The target is DNA-directed RNA polymerase subunit omega from Lentisphaera.

Target sequence: MENSYIANALEVIGDKNVLVNLAAKRASQINKGDHPLIDTPRDAHNRPLVLSTLEIALIEIAEGKVTFEHIEA

Starting nanobody binder, numbered sequentially along the chain: QVQLQESGGGLVQAGGSLRLSCAVSGSISGIDTMDWYRQAPGKQRELVASLDSDGSTNYADSVKGRFTITRDNAKNTVYLQMNSLKPEDTAVYYCHADRRPKDINGIRLHYWGQGTQVTVSS

In silico complex, binder last:
């Protein structure tokens, strides 16, 4: 897994434990057939990247498309 | 899958009106809030109007009294009626929805349209 995906998503979320939980939940949804919220990223030669569901989730989080909902105390 | 498509933007003179539409397609189960945002050149995207699932609305102070957000559930469409337009209203307007999946708590999914340009000439 590219360190940049984790680093970019962590910059948005700010807490590694929250990030891991959020990314895992979102990856599970995609594995069950929920559609990704991003277009497939492409390399420098305009070829689609092959990404795991966890990598897709991390990119979604970094783009602000998946967020943690605070639960009322 | 939820998809959002904006329409109704264009060029209008100050004092004029426009109505933006946001057509929602796909599964709408779990959609909670529908919003309009805008982004002017060189500025951050800002919330303009919000419509909650219970029908409650909220507006940015800069548009209060001039803009109205409404929903037509039969057409799965959200509208932004913009009256008394000013040059400072010039921006790309984005439809936004959030979804809270029923089977996983603590997560929000955010859906965005591609935007529609509104230009208000002085």
């Amino acid at each position: 897994m590219e360190n940049s995906y984790i680093a970019n998503a962590l910059e948005v979320i700010g807490d590694k434990n929250v990030l891991v939980n959020l990314a895992a939940k979102r990856a599970s949804q995609i594995n069950k057939g929920d559609h990704p919220l991003i277009d497939t990223p492409r390399d420098a030669h305009n070829r689609p990247l092959v990404l795991s569901t966890l990598e897709i989730a991390l990119i979604e989080i970094a783009e602000g498309k998946v967020t943690f909902e605070h639960i009322e105390a | 899958q939820v998809q959002l498509q904006e329409s109704g933007g264009g060029l209008v003179q100050a004092g004029g009106s426009l109505r933006l539409s946001c057509a929602v397609s796909g599964s709408i189960s779990g959609i909670d809030t529908m919003d309009w945002y805008r982004q002017a050149p060189g500025k951050q995207r800002e919330l303009v109007a919000s419509l909650d699932s219970d029908g409650s609305t909220n507006y940015a102070d800069s548009v209060k009294g001039r803009f109205t957000i409404t929903r037509d559930n039969a057409k799965n469409t959200v509208y932004l009626q913009m009256n008394s337009l000013k040059p400072e209203d010039t921006a790309v307007y984005y439809c936004h929805a959030d979804r809270r999946p029923k089977d996983i708590n603590g997560i929000r999914l955010h859906y965005w349209g591609q935007g529609t340009q509104v230009t208000v000439s002085s």

All structures and binding effects here are inferred by computation rather than observed.

## Positions 99, 100 and 107

Is a mutant with R to S at position 99, R to L at 100 and I to V at 107 worth synthesizing for tighter binding? Probably not; predicted binding looks unchanged, and the starting design remains the running best.

In the binder's CDR3 loop, R99 and R100 give up salt bridges to the target's D34 and E69. Position 107 leaves target L22, R26 and V66 for F68. The binder also docks differently, so the tie compares two distinct arrangements.

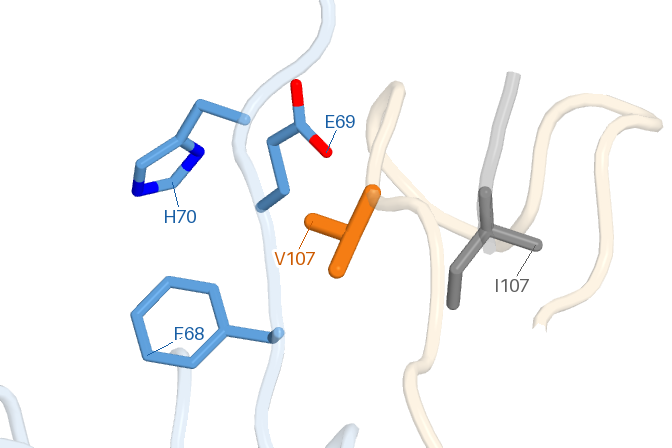
I to V at 107 near target F68, E69 and H70, with the old binder overlaid on the new pose (old side chain gray, new orange, target blue). Here and below, any dashes link polar atoms that lie close in one sampled model; only those that persist from model to model count as bonds in the text.

## Position 107

True or false: I to M at position 107 would outperform the running best? True, by a wide predicted margin, and this mutant becomes the running best.

I107 rests against target L22, R26 and V66, whereas M107 lies along the target's helix at L22, K25, R26 and Q29. Methionine is long, flexible and unbranched, which plausibly lets it follow the nonpolar stems of those side chains. The gain comes even though binder R100 stops packing on target E69 and binder N105 loses a hydrogen bond to the target's K25 backbone.

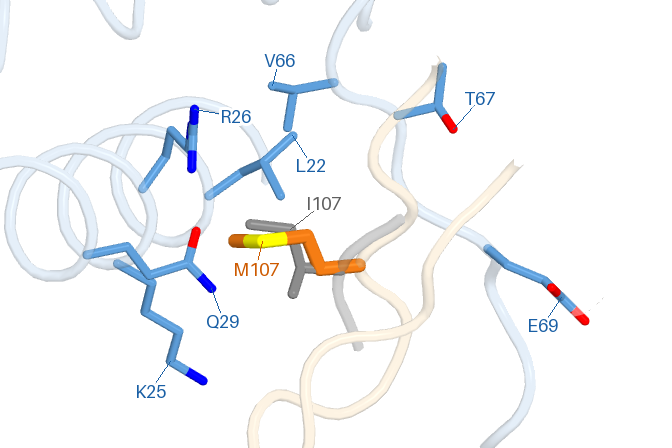
I to M at 107, with target L22, K25, R26, Q29, V66, T67 and E69.

## Positions 105 and 107

Should N to P at position 105 with M to L at 107 enhance affinity, reduce it or leave it alone? It is predicted to reduce it.

Binder N105 packs against target I71 and E72, while proline only grazes F68 and I71. L107 trades methionine's close fit for glancing contact with target L22, Q29 and V66 through F68. Binder Q1 also loses a hydrogen bond to target H35. Branched leucine may fit the helix less well, though the substitutions are not separated here.

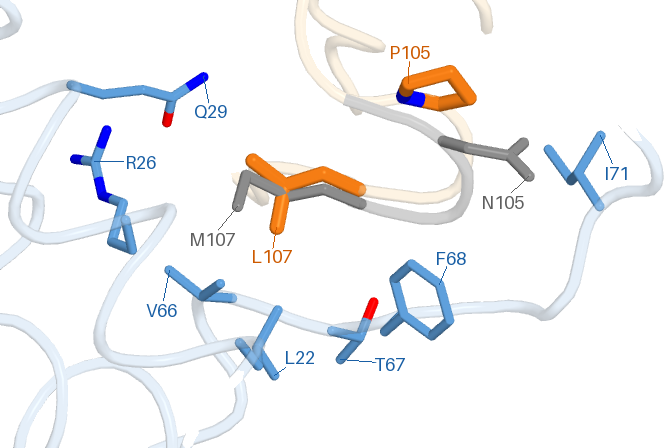
M to L at 107 and N to P at 105, with target L22, R26, Q29 and nearby residues.

## Positions 99, 100 and 105

Weaker or stronger: the binder with R to N at position 99, R to K at 100 and N to E at 105? Neither, by prediction, so the running best stands.

The salt bridges to target D34 and E69 disappear, even though K100 remains positive. Binder N99 brushes target Q29, and position 105 moves from I71 and E72 to a light touch on K25. The pose is different, and these sparse contacts do not explain the tie.

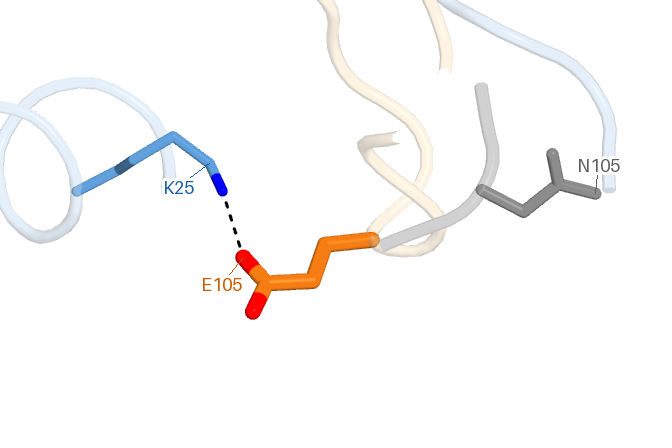
N to E at 105 near target K25, with the old binder overlaid on the new pose.

## Positions 99 and 106

Would R to T at position 99 with G to L at 106 be worth making? No, it is expected to bind far worse.

Binder T99 cannot replace the salt bridge to target D34. Binder G106 forms a backbone hydrogen bond with target E69, but L106 merely skims I71 in an altered pose. Earlier mutants lose R99 and still tie, which casts suspicion on position 106, where glycine may allow a backbone shape that leucine resists.

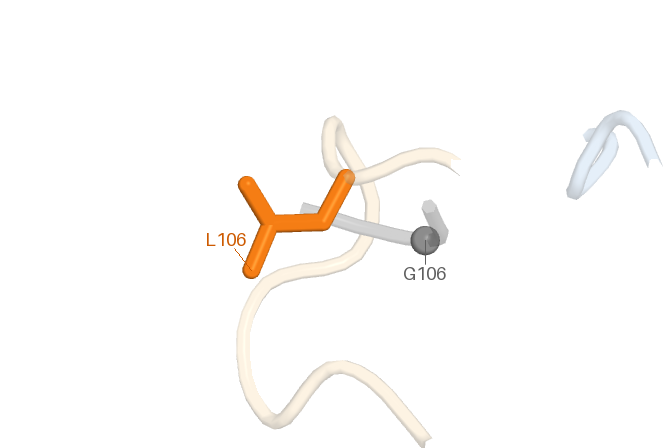
G to L at 106, with the old binder overlaid on the new pose and no target residue near enough to draw.

## Positions 106, 108 and 111

True or false: G to N at position 106, R to K at 108 and Y to K at 111 would beat the running best? False, the mutant is predicted to fall far short.

Binder N106 keeps the backbone bond to target E69, adds another hydrogen bond there, and packs on F68 and I71. However, K108 retains only its backbone bond to target T67, dropping the salt bridge to E69. K111 abandons target L37, a nonpolar partner better suited to tyrosine's ring. Those losses may outweigh the additions.

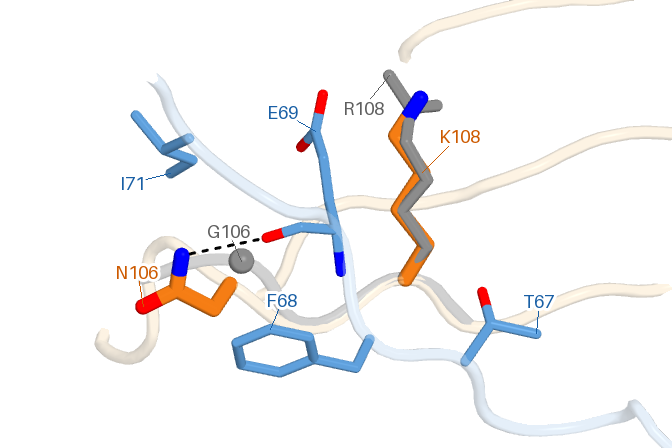
R to K at 108 and G to N at 106, with target T67, F68, E69 and I71.

## Position 109

Is L to F at position 109 affinity-enhancing, affinity-reducing or neutral? Strongly affinity-reducing, according to the prediction.

Both side chains pack against target R26, L37 and V66, between the helix, a loop and the strand. Elsewhere, binder Q1 loses its hydrogen bond to target H35, and R99 its salt bridge to D34. The rigid ring may be too bulky for this spot, displacing other parts of the binder.

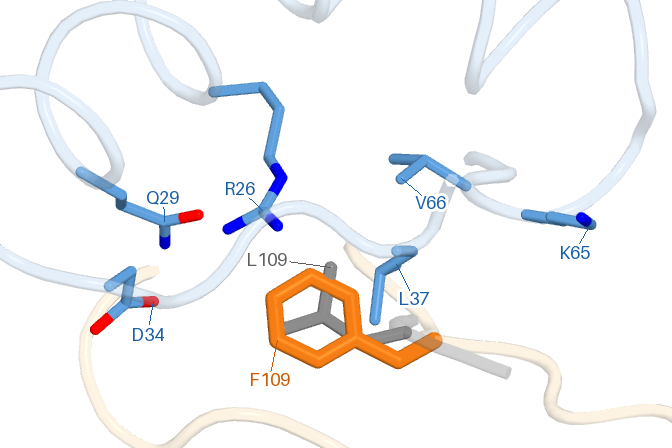
L to F at 109, with target R26, L37, V66 and their neighbors.

## Positions 100 and 111

Does R to Q at position 100 with Y to R at 111 make a weaker or stronger binder? A much weaker one, computationally.

Neutral Q100 loses the salt bridge to target E69, and binder Q1 loses its hydrogen bond to H35. R111 still packs on target L37, but puts a charge beside a nonpolar residue. Binder R99 also ends up close to target R26, so repulsion between like charges may contribute.

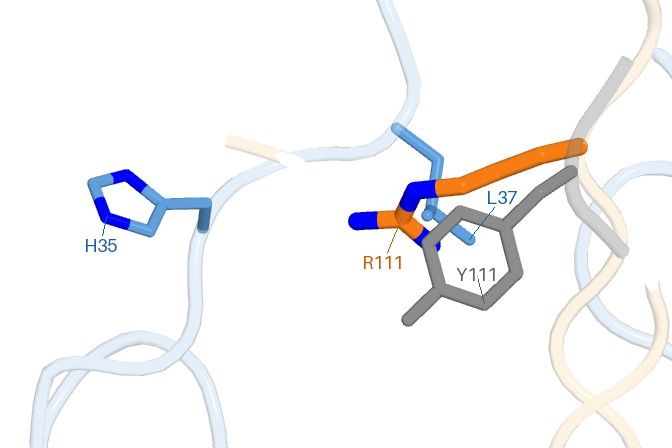
Y to R at 111, with target H35 and L37.

## Positions 104 and 105

If tighter binding is the goal, is I to V at position 104 with N to P at 105 worth synthesizing? Yes, likely: it is predicted to bind better and becomes the running best.

The smaller V104 stays on target K25 but releases Q29, which now hydrogen-bonds to binder D103. P105 replaces packing on target I71 and E72 with light contact at F68 and I71, and binder Q1 loses its hydrogen bond to H35. Valine may make room for D103, or proline may stiffen the loop. Proline's presence here also suggests that leucine at 107 drove the earlier loss.

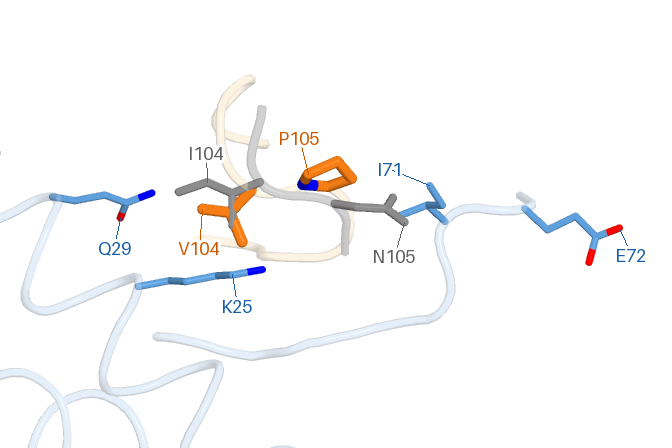
I to V at 104 and N to P at 105, with target K25, Q29, I71 and E72.

## Positions 28 and 100

True or false: I to T at position 28 with R to K at 100 would outperform the running best? False, the two are predicted to tie, and neither substitution is kept.

Binder position 28, in CDR1, makes no lasting target contact either way. K100 only brushes target E69, and binder R99 lets go of D34. Losing these salt bridges at no apparent cost suggests they contribute little.

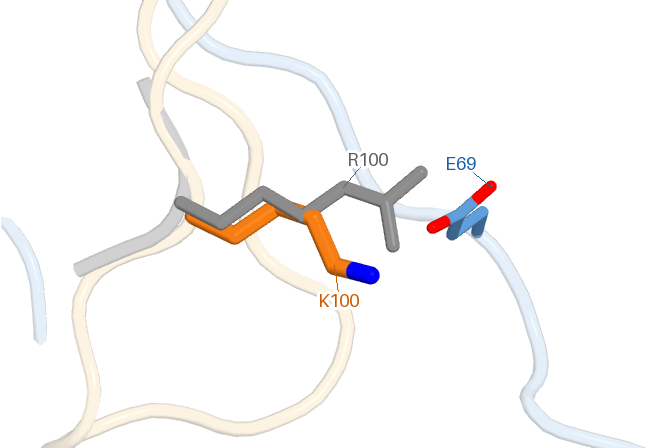
R to K at 100, with target E69.

## Positions 56, 98 and 103

How should we classify S to R at position 56, D to L at 98 and D to E at 103? As affinity-enhancing in the model, and all three enter the running best.

Binder positions 56, in CDR2, and 98 have no steady target contact before or after. E103 keeps aspartate's hydrogen bond to target Q29, while binder M107 gives up some packing on V66. Glutamate's extra reach might help, but the contacts do not explain the gain or single out a substitution.

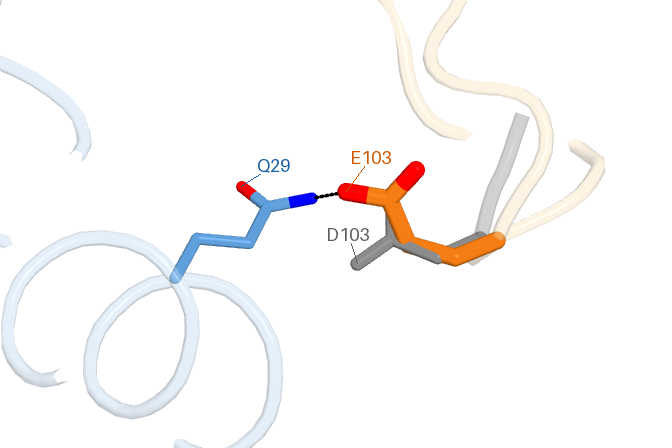
D to E at 103, with target Q29.

## Positions 104, 108 and 111

Weaker or stronger: V to L at position 104, R to D at 108 and Y to W at 111? Far weaker, by prediction.

The original binder residues engage target K25, T67 with E69, and L37, respectively. The mutant cannot be placed reliably, so its contacts are unknown. One plausible problem is that D108 would bring negative charge toward target E69, where arginine forms a salt bridge.

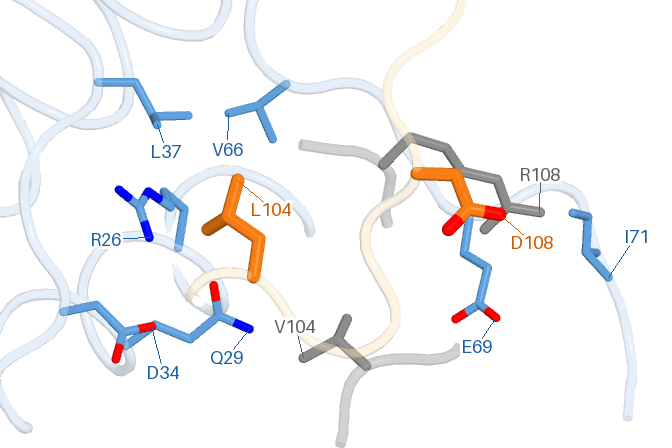
R to D at 108 and V to L at 104, with target R26, Q29, E69 and nearby residues.

## Positions 101 and 111

Is P to T at position 101 with Y to L at 111 worth making? No, modelled binding is worse.

Binder P101 barely meets target Q29. Threonine hydrogen-bonds to it, but binder E103 loses its own bond there, so this looks like an exchange. L111 still packs on target L37, and binder M107 regains V66. Losing proline's rigidity or tyrosine's flat ring could account for the decline.

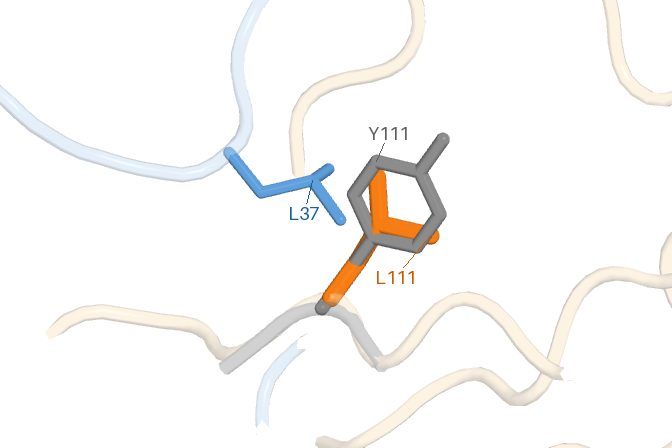
Y to L at 111, with target L37.

## Position 111

True or false: Y to H at position 111 would beat the running best? False, the prediction is a tie, so tyrosine stays.

Histidine preserves the packing on target L37, and binder Q1 regains a hydrogen bond to target H35. A smaller aromatic ring appears sufficient here.

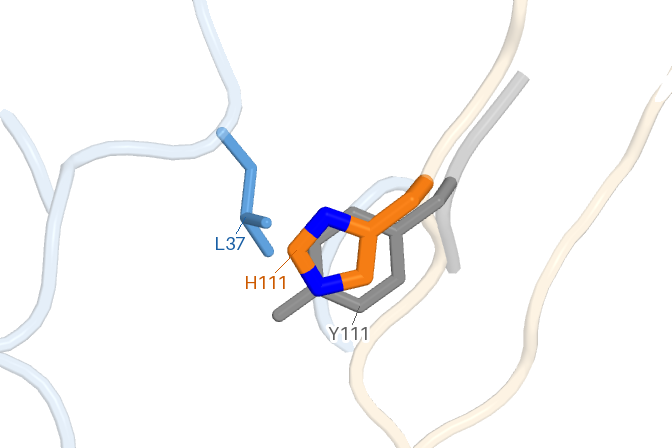
Y to H at 111, with target L37.

## Positions 101, 105 and 108

Would P to Y at position 101, P to E at 105 and R to K at 108 raise affinity, lower it or do neither? They are expected to lower it.

Binder Y101 packs on target Q29 and hydrogen-bonds to D34, but binder E103 and R99 lose their bonds to those same residues. E105 packs on target I71, which proline only grazes, and K108 preserves arginine's contacts with T67 and E69. The new contacts largely replace old ones, and removing both prolines may loosen the loop.

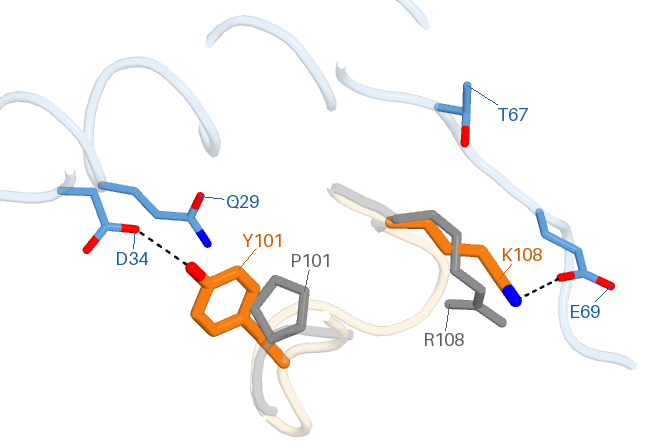
R to K at 108 and P to Y at 101, with target Q29, D34, T67 and E69.

## Positions 108, 109 and 110

Is the binder weaker or stronger with R to L at position 108, L to V at 109 and H to V at 110? Much weaker, the computation suggests.

No dependable pose emerges. In the running best, binder R108 and H110 pair their backbones with target T67 and K65, with L109 packed between them. The replacements cannot supply R108's salt bridge to target E69 or H110's side-chain hydrogen bond to T67, and V109 may be too short to reach leucine's partners.

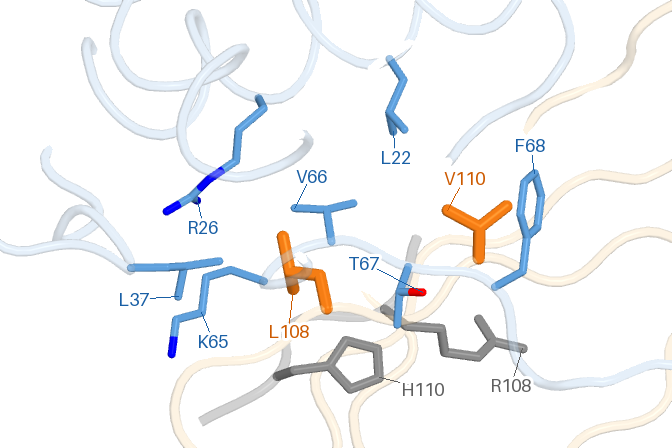
R to L at 108 and H to V at 110, with target K65, V66, T67, F68 and nearby residues.

## Positions 106 and 107

Does G to W at position 106 with M to Q at 107 merit synthesis? No, predicted binding is far worse.

The pose shifts, and binder W106 packs on target L22 and F68 instead of bonding to E69's backbone. Q107, similar to methionine in length but polar, loses hold of the helix. Binder R99, E103 and L109 also part from target D34, Q29 and R26, respectively. Tryptophan's new packing seems poor compensation.

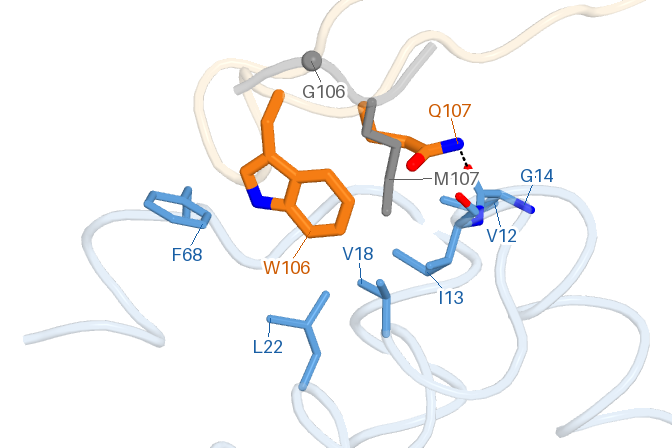
M to Q at 107 and G to W at 106 near target V18, L22 and F68, with the old binder overlaid on the new pose.

## Position 109 again

True or false: L to Y at position 109 would outperform the running best? False, it is predicted to underperform badly.

Tyrosine retains the packing on target R26, L37 and V66 and adds hydrogen bonds to R26, Q29 and D34, while binder M107 regains V66. But binder R99 and E103 lose their bonds to D34 and Q29. As with phenylalanine, the ring may crowd the site, whatever its hydroxyl adds.

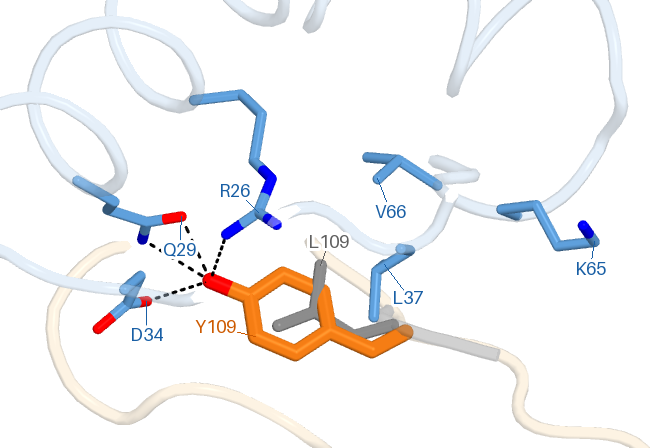
L to Y at 109, with target R26, Q29, D34, L37, K65 and V66.

## Positions 107 and 110

Is M to S at position 107 with H to Y at 110 enhancing, reducing or neutral? It is predicted to reduce affinity sharply.

The mutant's placement is too uncertain to read contacts from. Serine is probably too small to cover the target helix as methionine does. Tyrosine may also fail to reproduce binder H110's packing and hydrogen bonding at target K65 and T67.

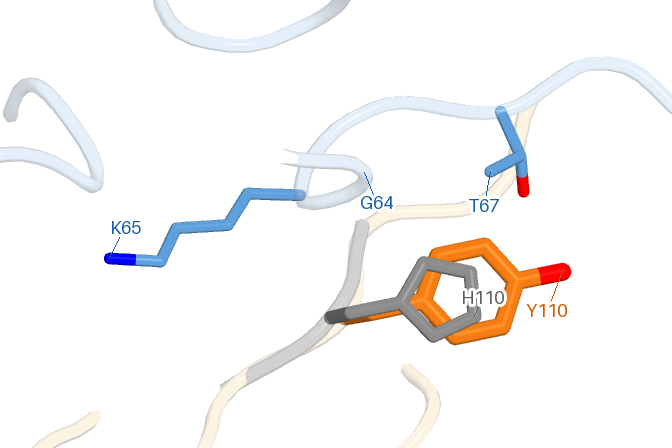
H to Y at 110, overlaid on the earlier design's pose, with target G64, K65 and T67.

## What this target wants

The best design overall carries S to R at position 56, D to L at 98, D to E at 103, I to V at 104, N to P at 105 and I to M at 107. It is predicted to bind far better than the start, with a confidently modelled interface.

Its sequence: QVQLQESGGGLVQAGGSLRLSCAVSGSISGIDTMDWYRQAPGKQRELVASLDSDGRTNYADSVKGRFTITRDNAKNTVYLQMNSLKPEDTAVYYCHALRRPKEVPGMRLHYWGQGTQVTVSS

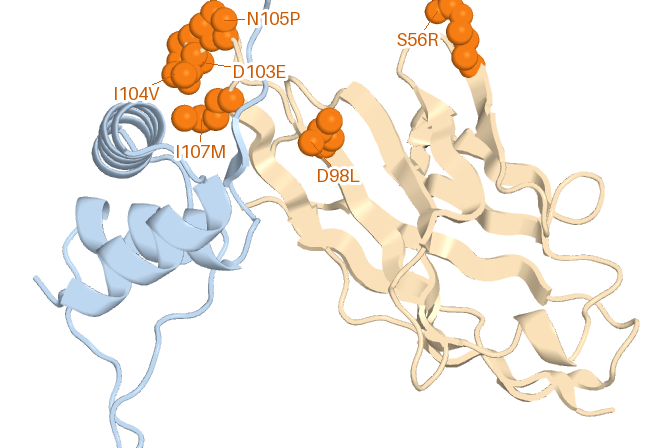
The final complex, with the target pale blue, the binder pale orange and side chains that differ from the start as orange spheres.

The predictions favor a CDR3 that pairs its backbone with target E69, T67 and K65 through binder positions 106, 108 and 110, while covering the neighboring helix. The clearest side-chain preferences are flexible, nonpolar methionine at 107, against target L22, K25, R26 and Q29, and leucine at 109, against R26, L37 and V66.

They also favor glycine at 106, arginine at 108 for target E69, and histidine at 110 for T67, though these are only ever changed in combinations. At 111, tyrosine or histidine suits target L37. Binder E103 on target Q29 and V104 on K25 complete the helix contacts, while the salt bridges from binder 99 and 100 look more dispensable.

The models argue against aromatic rings at 109 and, less directly, against bulk at 106, polar residues at 107, negative charge at 108 and positive charge at 111. New hydrogen bonds that merely take a partner from another binder residue bring no predicted gain here.